# Nanobody substitutions against a ribosome hibernation promoting factor

The target is the ribosome hibernation promoting factor of a candidate division Zixibacteria bacterium.

Target sequence: MKVNITARHFDLTDELRARVEDEVEKLKRYFDHIISANAVLAVEGYRHMAEISVKVSRSTLTGTGESDQMQVSIEQAMDKLTGQLKKYKGKLKDRQQKQVSREKTTIPDLTKDDDITLDY

Starting nanobody, numbered sequentially along its chain: QVQLVESGGGLVQAGGSLRLSCAASGSISGVSIMGWYRQAPGKQRELVAAITSSGWAWYADSVKGRFTISRDNAKNTVYLQMNSLKPGDTAVYYCNLVQGNYYGNYDYWGQGTQVTVSS

Predicted starting complex, target first:
Amino acid sequence: MKVNITARHFDLTDELRARVEDEVEKLKRYFDHIISANAVLAVEGYRHMAEISVKVSRSTLTGTGESDQMQVSIEQAMDKLTGQLKKYKGKLKDRQQKQVSREKTTIPDLTKDDDITLDY
Amino acid sequence: QVQLVESGGGLVQAGGSLRLSCAASGSISGVSIMGWYRQAPGKQRELVAAITSSGWAWYADSVKGRFTISRDNAKNTVYLQMNSLKPGDTAVYYCNLVQGNYYGNYDYWGQGTQVTVSS
Repeated sequence: MKVNITARHFDLTDELRARVEDEVEKLKRYFDHIISANAVLAVEGYRHMAEISVKVSRSTLTGTGESDQMQVSIEQAMDKLTGQLKKYKGKLKDRQQKQVSREKTTIPDLTKDDDITLDY
Repeated sequence: QVQLVESGGGLVQAGGSLRLSCAASGSISGVSIMGWYRQAPGKQRELVAAITSSGWAWYADSVKGRFTISRDNAKNTVYLQMNSLKPGDTAVYYCNLVQGNYYGNYDYWGQGTQVTVSS
């Protein structure tokens, strides 16, 4: 899957771009419909920072990582993003179950997670 | 295609505070980095702080704990709150917006605003 990458203070190699794209492609194991993906990879001194975002239906989910190696920071970002995708999938399942019962009752309010924004 | 306008610079005594603002207009991607760089006479331009559209921020070591970057995506505006200013913070401060696509980065720069910290 193609990822739009904003890179700062380092040269983005084709190998690293392909690595990020492969990591994002693996997210489809948890959620089939990812609309787009974006990454910010930045270096300041010894700090290597990665932010990886995916747009799903009604949300943008983001994972971040920071370390002394870019590969490690990307892994941290992907671990957090995977967790956000699992939470998002669980919220969709809960809403679908409550939508089926909604024909008889009012839908309960959904609680906002710290790392997930529902944009409406 | 993107224009950046800084404001909020000026003269301040050491230990004082200033807040810089930078408003962006034009074709701004939903995934961009906005930030502040500074350049003192005879020195290279250096990063001060940067922030993503999702609000994740990072800072140069020389300003950590004293400066805070924030961003208002609805106004396409980035702010730099500068506290505990030192004479060494004297520089022209430039707003920056970076947005990438699959093939590369595109940088946009403001005109700069002077910050002068007197002892």

All structures and changes in binding are computed from modelled interfaces, and none is measured.

## CDR2 and CDR3 on the target's strands

The first candidate combines Ser54Thr, Trp58Met and Tyr102Gly, and is strongly disfavored relative to the starting nanobody, which remains the incumbent. Originally, binder Ser54 hydrogen-bonds to target Glu51, Trp58 covers target Ala42 and Met49, and Tyr102 rests against target Lys2. The candidate has no reliable modelled pose. Removing aromatic surface from both loops may be costly, but no single substitution can be blamed.

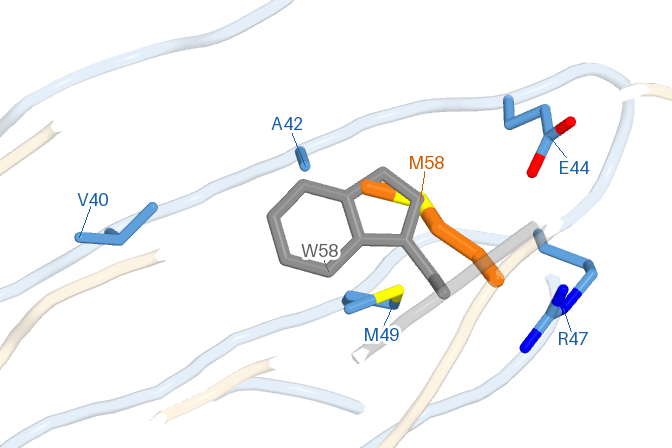
Trp58Met beside target Ala42, Glu44 and Met49, with the old side chain in gray, the new one in orange and target residues in blue. Throughout, dashed lines are the polar contacts of just the one model drawn; the discussion ignores those that don't recur across predictions.

Ser53Pro with Trp56Met is predicted to stabilize the complex, and this candidate becomes the incumbent. Binder Ser53 has no lasting contact, whereas proline grazes target Val40 and Glu51. Met56 keeps tryptophan's contacts with target Met49 and Thr64 but gives up Ala50 and Glu51. Binder Ser54 gains a backbone hydrogen bond to target Glu51 and Trp58 reaches target Glu44, while Tyr59 loses its bond to target Arg47. A stiffer loop with a slimmer residue at 56 may sit better, though the two effects are not separated.

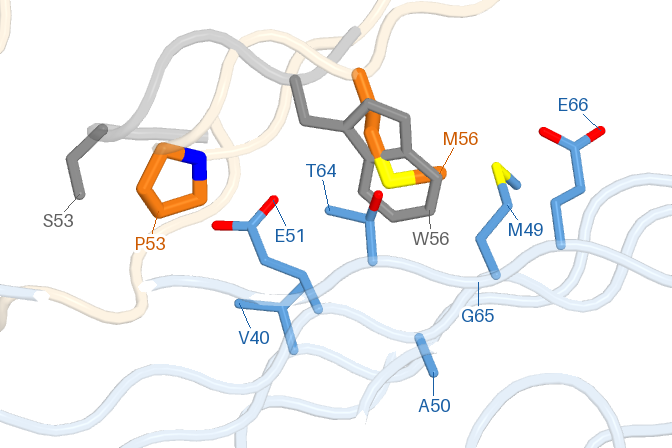
Trp56Met and Ser53Pro with target Val40, Met49, Glu51 and Thr64.

Together, Ser32Ala, Val98Lys and Asp107Trp are predicted to bind much more weakly than the incumbent and are discarded. Binder Ser32 has no persistent contact, but Val98 lies against target Thr6 and Arg8, and Asp107 forms a salt bridge with that arginine. No dependable pose emerges. Adding a positive charge near target Arg8 while removing its acidic partner is a plausible cause.

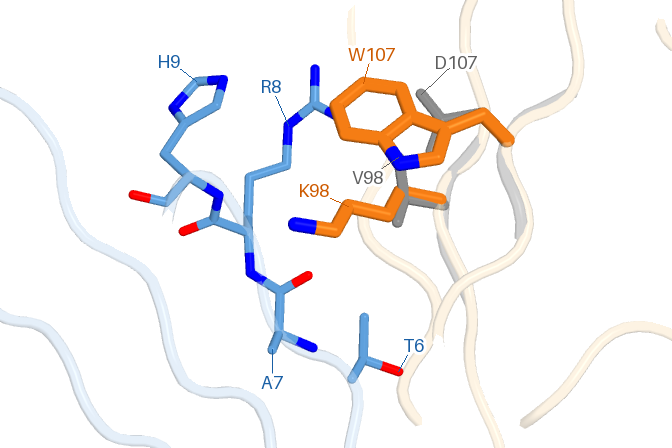
Val98Lys and Asp107Trp, laid onto the earlier design's pose, with target Thr6, Ala7, Arg8 and His9.

Tyr102His leaves predicted binding essentially unchanged, so the incumbent stays. The tyrosine leans on target Lys2, while histidine finds no regular partner. The aromatic contact at this position therefore appears to contribute little.

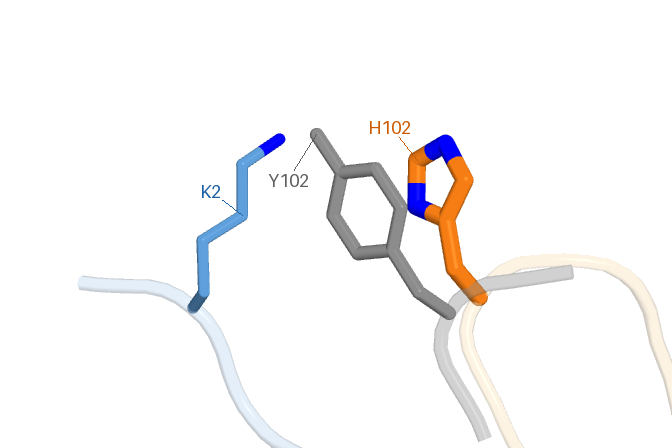
Tyr102His next to target Lys2.

The calculation is similarly indifferent to Pro53Leu with Gln99Asp, and neither is retained. Leucine still brushes target Glu51 but loses proline's light contact with Val40, and Asp99 drops glutamine's marginal contact with target Thr6. Elsewhere, binder Met56 gains target Ala50, while binder Tyr37 loses its hydrogen bond to target Arg8. Both substituted residues seem peripheral, and the surrounding changes may cancel.

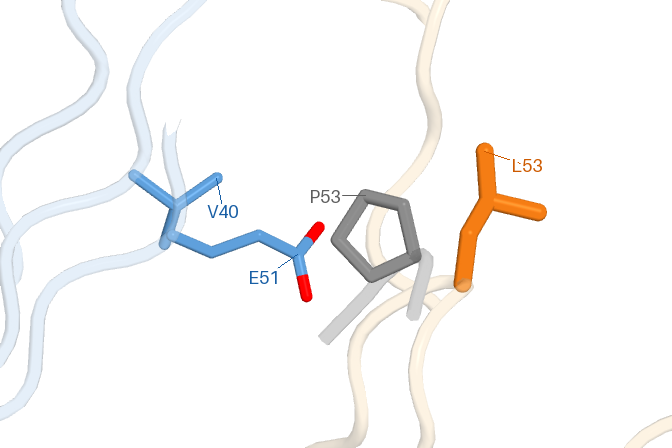
Pro53Leu near target Val40 and Glu51.

A candidate carrying Pro53Gly, Met56Trp and Asn101Asp is predicted to destabilize the complex and is set aside. Gly53 loses touch with the target. Trp56 adds target Glu51 and Glu66 to methionine's contacts, and residue 101 trades a glancing contact with target Ile5 for a backbone hydrogen bond to Arg17. However, the bonds from binder Thr52 and the Ser54 backbone to target Glu51 disappear, as does that from Val31 to target Thr6. The wider footprint at 56 may come at the expense of polar anchoring.

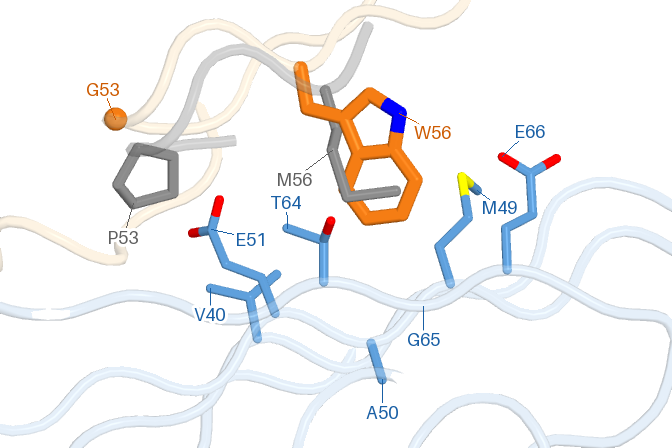
Met56Trp and Pro53Gly with target Val40, Met49, Glu51, Thr64 and Glu66.

Trp58Tyr paired with Gln99Asn is disfavored, and the incumbent is kept. Tyrosine meets the same target residues as tryptophan, namely Ala42, Glu44 and Met49, and residue 99 still only skims target Thr6. The contacts do not explain the result, although the smaller ring may cover this patch less fully.

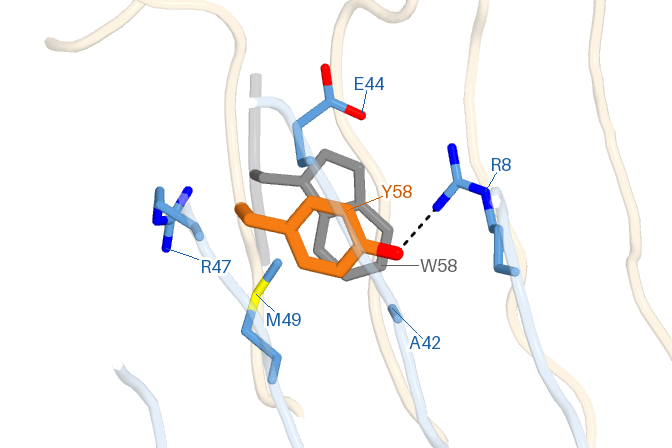
Trp58Tyr among target Arg8, Ala42, Glu44 and Met49.

## CDR3 and CDR1 along the target's first strand

Thr52Ser, Pro53Lys and Asn105His in combination are predicted to destabilize the complex severely and are rejected. In the incumbent, binder Thr52 hydrogen-bonds to target Glu51, Pro53 lies at the fringe of target Val40 and Glu51, and Asn105 rests on target Ala7 and bonds to its backbone. The candidate cannot be placed with confidence. Disturbing polar anchors in both loops could account for this, but the responsible substitution is unknown.

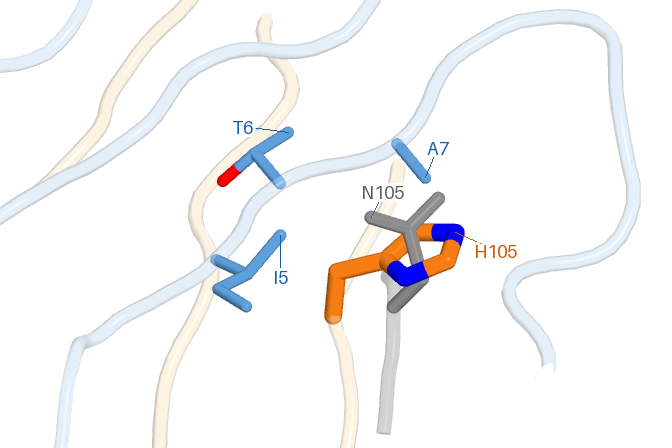
Asn105His beside target Ile5, Thr6 and Ala7.

Asn105Gln alone is predicted to bind more tightly and gives the new incumbent. Like asparagine, glutamine lies against target Ala7 and hydrogen-bonds to its backbone, and binder Thr52 now also meets target Val40. The amide chemistry is unchanged, so the extra methylene may let it reach the strand with less strain.

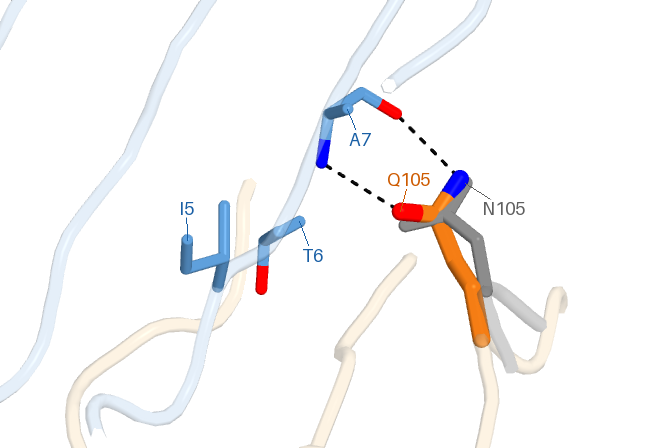
Asn105Gln alongside target Ile5, Thr6 and Ala7.

The calculation favors Val31Thr, Asn96Asp and Tyr102Asp together, and all three are carried forward. Thr31 keeps valine's backbone hydrogen bond to target Thr6 and its contact with Asn38, adds a further bond to Thr6, and reaches Asn4 and Val40. Asp102 replaces tyrosine's packing against target Lys2 with a salt bridge, while losing a backbone bond to Asn4. Asp96 gives up asparagine's hydrogen bond to target Arg8, which binder Trp58 now touches. The added hydroxyl and the charge pair are both plausible sources of the gain.

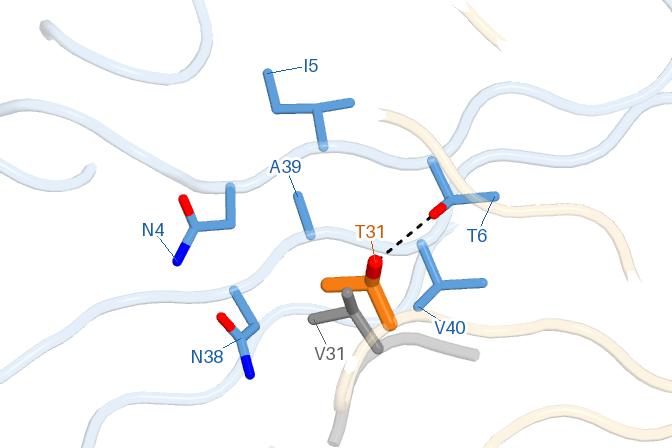
Val31Thr with target Asn4, Thr6, Asn38 and Val40.

## Contacts around target Arg8 and Thr6

With Trp58Leu, the nanobody is predicted to bind far more weakly, so tryptophan stays. The indole spans target Arg8, Ala42, Glu44 and Met49. Leucine keeps Glu44 and Met49 and picks up Arg47, but releases Arg8 and Ala42. A new salt bridge from binder Asp96 to target Arg8 does not compensate. This isolated substitution suggests that the site needs a broad, flat side chain, consistent with the candidates containing methionine or tyrosine here.

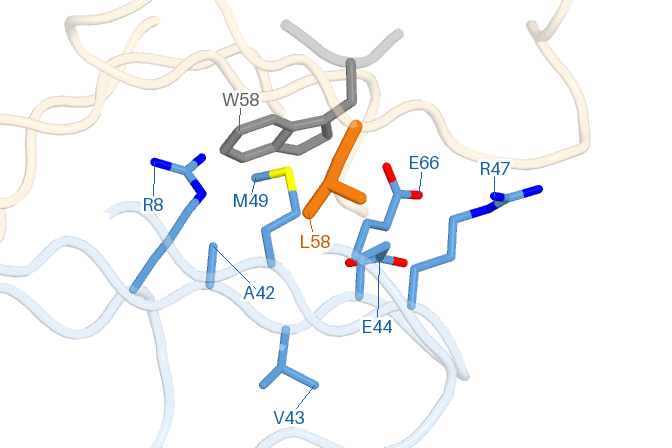
Trp58Leu among target Arg8, Ala42, Glu44, Arg47 and Met49.

Thr31Gln is disfavored by the calculation and is not adopted. Glutamine preserves the backbone hydrogen bond to target Thr6 and the contact with Asn38, but loses threonine's additional bond to Thr6 and its fit against Asn4 and Val40. Polarity alone seems insufficient here, and a short side chain probably places the polar group better.

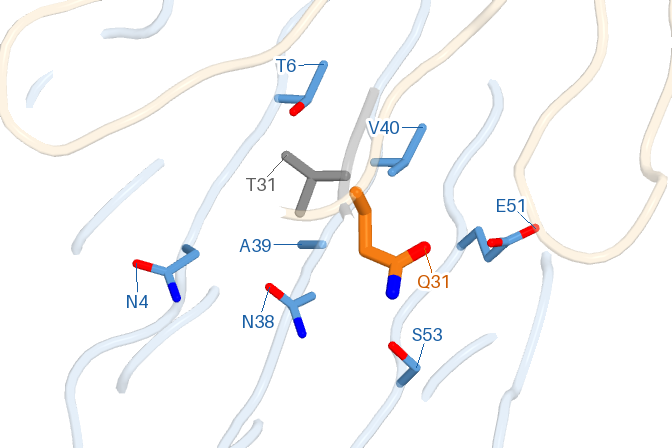
Thr31Gln near target Asn4, Thr6, Asn38 and Val40.

The reversion Asp96Asn is predicted to stabilize the complex, making this candidate the incumbent. Neither residue holds a consistent target contact in this comparison, and binder Val98 loses its contact with target Arg8, so the contacts offer no explanation. The result does suggest that the earlier gain came from Val31Thr, Tyr102Asp or both, despite Asn96Asp.

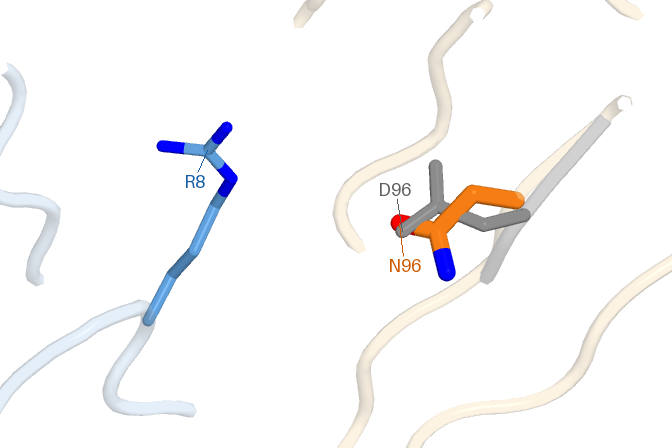
Asp96Asn in relation to target Arg8.

## The three loops across the target's strands

Met56Lys with Gly100Glu is heavily disfavored, leaving the incumbent in place. Binder Met56 lies against target Met49 and Thr64, and the Gly100 backbone hydrogen-bonds to target Thr6. The candidate yields no trustworthy pose. Lysine puts a charge on a largely nonpolar contact, and glutamate adds bulk where the backbone approaches the target closely, so either could be responsible.

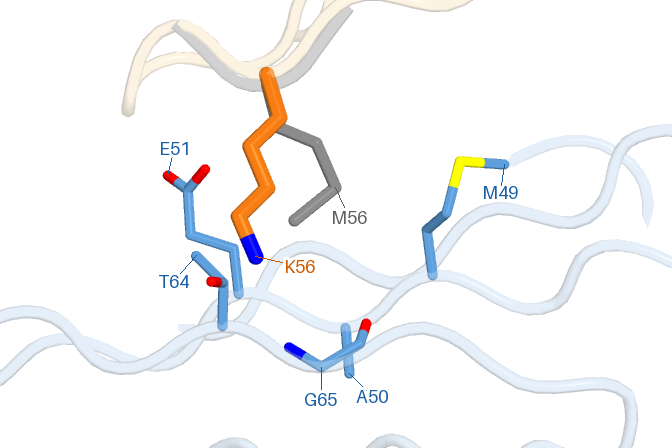
Met56Lys, laid onto the earlier design's pose, with target Met49, Ala50, Glu51 and Thr64.

For Thr31Ile, the prediction is a large destabilization, and threonine is retained. Isoleucine still meets target Asn4 and Asn38 and keeps the backbone bond to Thr6, but loses the additional Thr6 hydrogen bond and the Val40 contact. Farther away, binder Trp58 leaves target Arg8 and Gln105 loses its bond to the target Ile5 backbone. Together with valine and glutamine, this points to a preference for both small size and a hydroxyl.

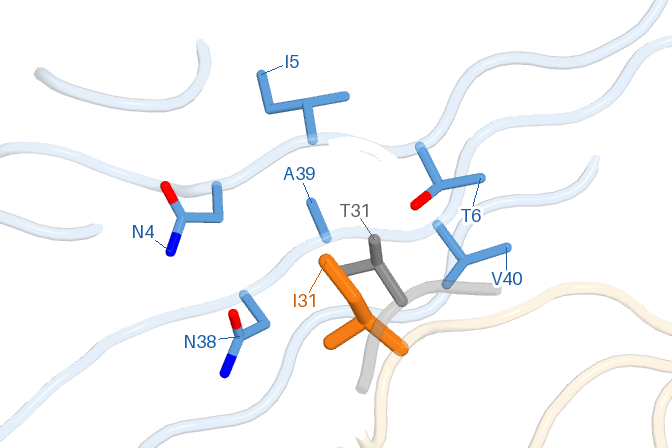
Thr31Ile with target Asn4, Thr6, Asn38 and Val40.

Combining Gly30Arg, Pro53Ile and Gly100Lys is predicted to weaken binding greatly, and none is kept. Arg30, like glycine, only skirts target Asn38, now with Thr60 as well. Ile53 loses proline's contact with target Val40. Lys100 forfeits the backbone hydrogen bond to target Thr6 and brings its positive charge near target Arg17. The lost bond and likely repulsion make position 100 a suspect, although its effect is not isolated.

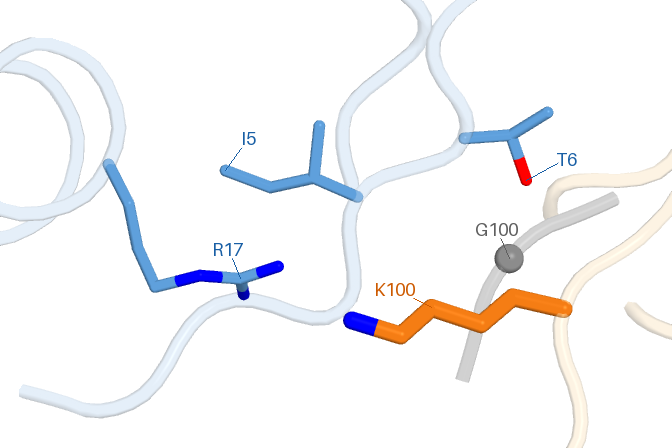
Gly100Lys near target Ile5, Thr6 and Arg17.

The candidate with Ser54Asn and Gln105Asn is predicted to bind more weakly and does not displace the incumbent. Asn54 maintains serine's hydrogen bonds to target Glu51 and also touches Thr62. By this stage, binder Gln105 bonds to the backbone of target Ile5 and Ala7 and lies along Thr6 and Ala7, whereas asparagine keeps only the Ala7 bond. The shorter reach at 105 is the likelier cause, in agreement with the earlier single substitution.

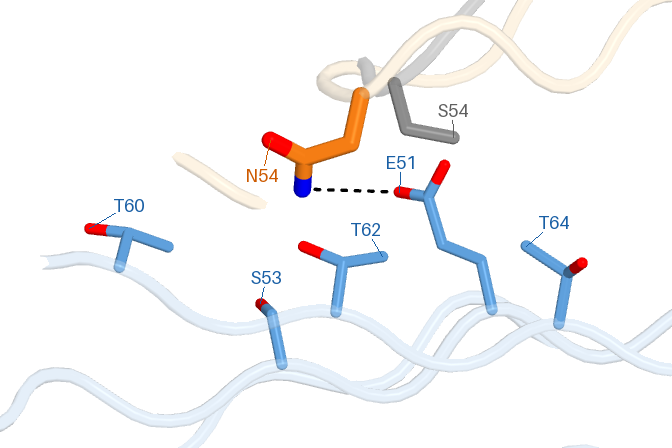
Ser54Asn beside target Glu51, Thr62 and Thr64.

## The assembled interface

The best design is the candidate produced by the Asp96Asn reversion. It differs from the start by Val31Thr, Ser53Pro, Trp56Met, Tyr102Asp and Asn105Gln, and is predicted to bind far more tightly, with a confidently modelled interface.

Final sequence: QVQLVESGGGLVQAGGSLRLSCAASGSISGTSIMGWYRQAPGKQRELVAAITPSGMAWYADSVKGRFTISRDNAKNTVYLQMNSLKPGDTAVYYCNLVQGNDYGQYDYWGQGTQVTVSS

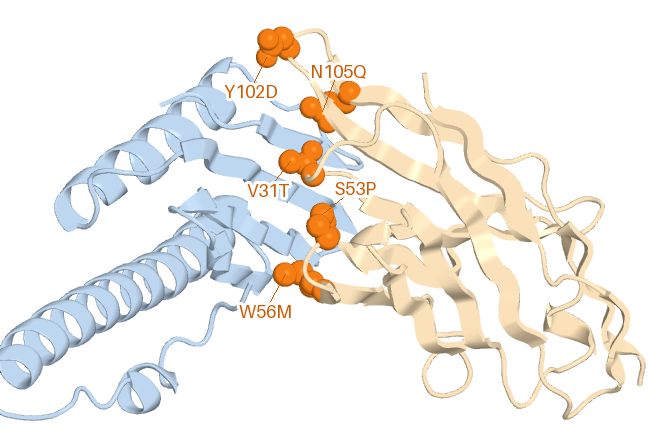
The whole final complex, with the target in pale blue, the binder in pale orange and side chains that differ from the start as orange spheres.

The predictions favor a binder that hydrogen-bonds along the target's first strand and covers the neighboring strands with well-fitted side chains. Target Thr6 is best served by a small hydroxyl-bearing residue, threonine, at binder position 31 and by the backbone of Gly100. The backbone of target Ile5 and Ala7 suits the long amide of Gln105. Tryptophan at 58 supplies the broad surface for target Arg8, Ala42, Glu44 and Met49, supported by binder Ile33 and Tyr37 at Arg8. These preferences at 31, 58 and 105 each rest on single substitutions.

Less certainly, the calculation favors hydroxyls at binder 52 and 54 for target Glu51, proline at 53 against target Val40, methionine at 56 against target Met49 and Thr64, and aspartate at 102 opposite target Lys2. It disfavors longer side chains at 31, smaller ones at 58 and aspartate at 96. Charged replacements at 56, 98 and 100 are also best avoided, particularly positive charges near target Arg8 or Arg17, although these appear only in combination with other substitutions.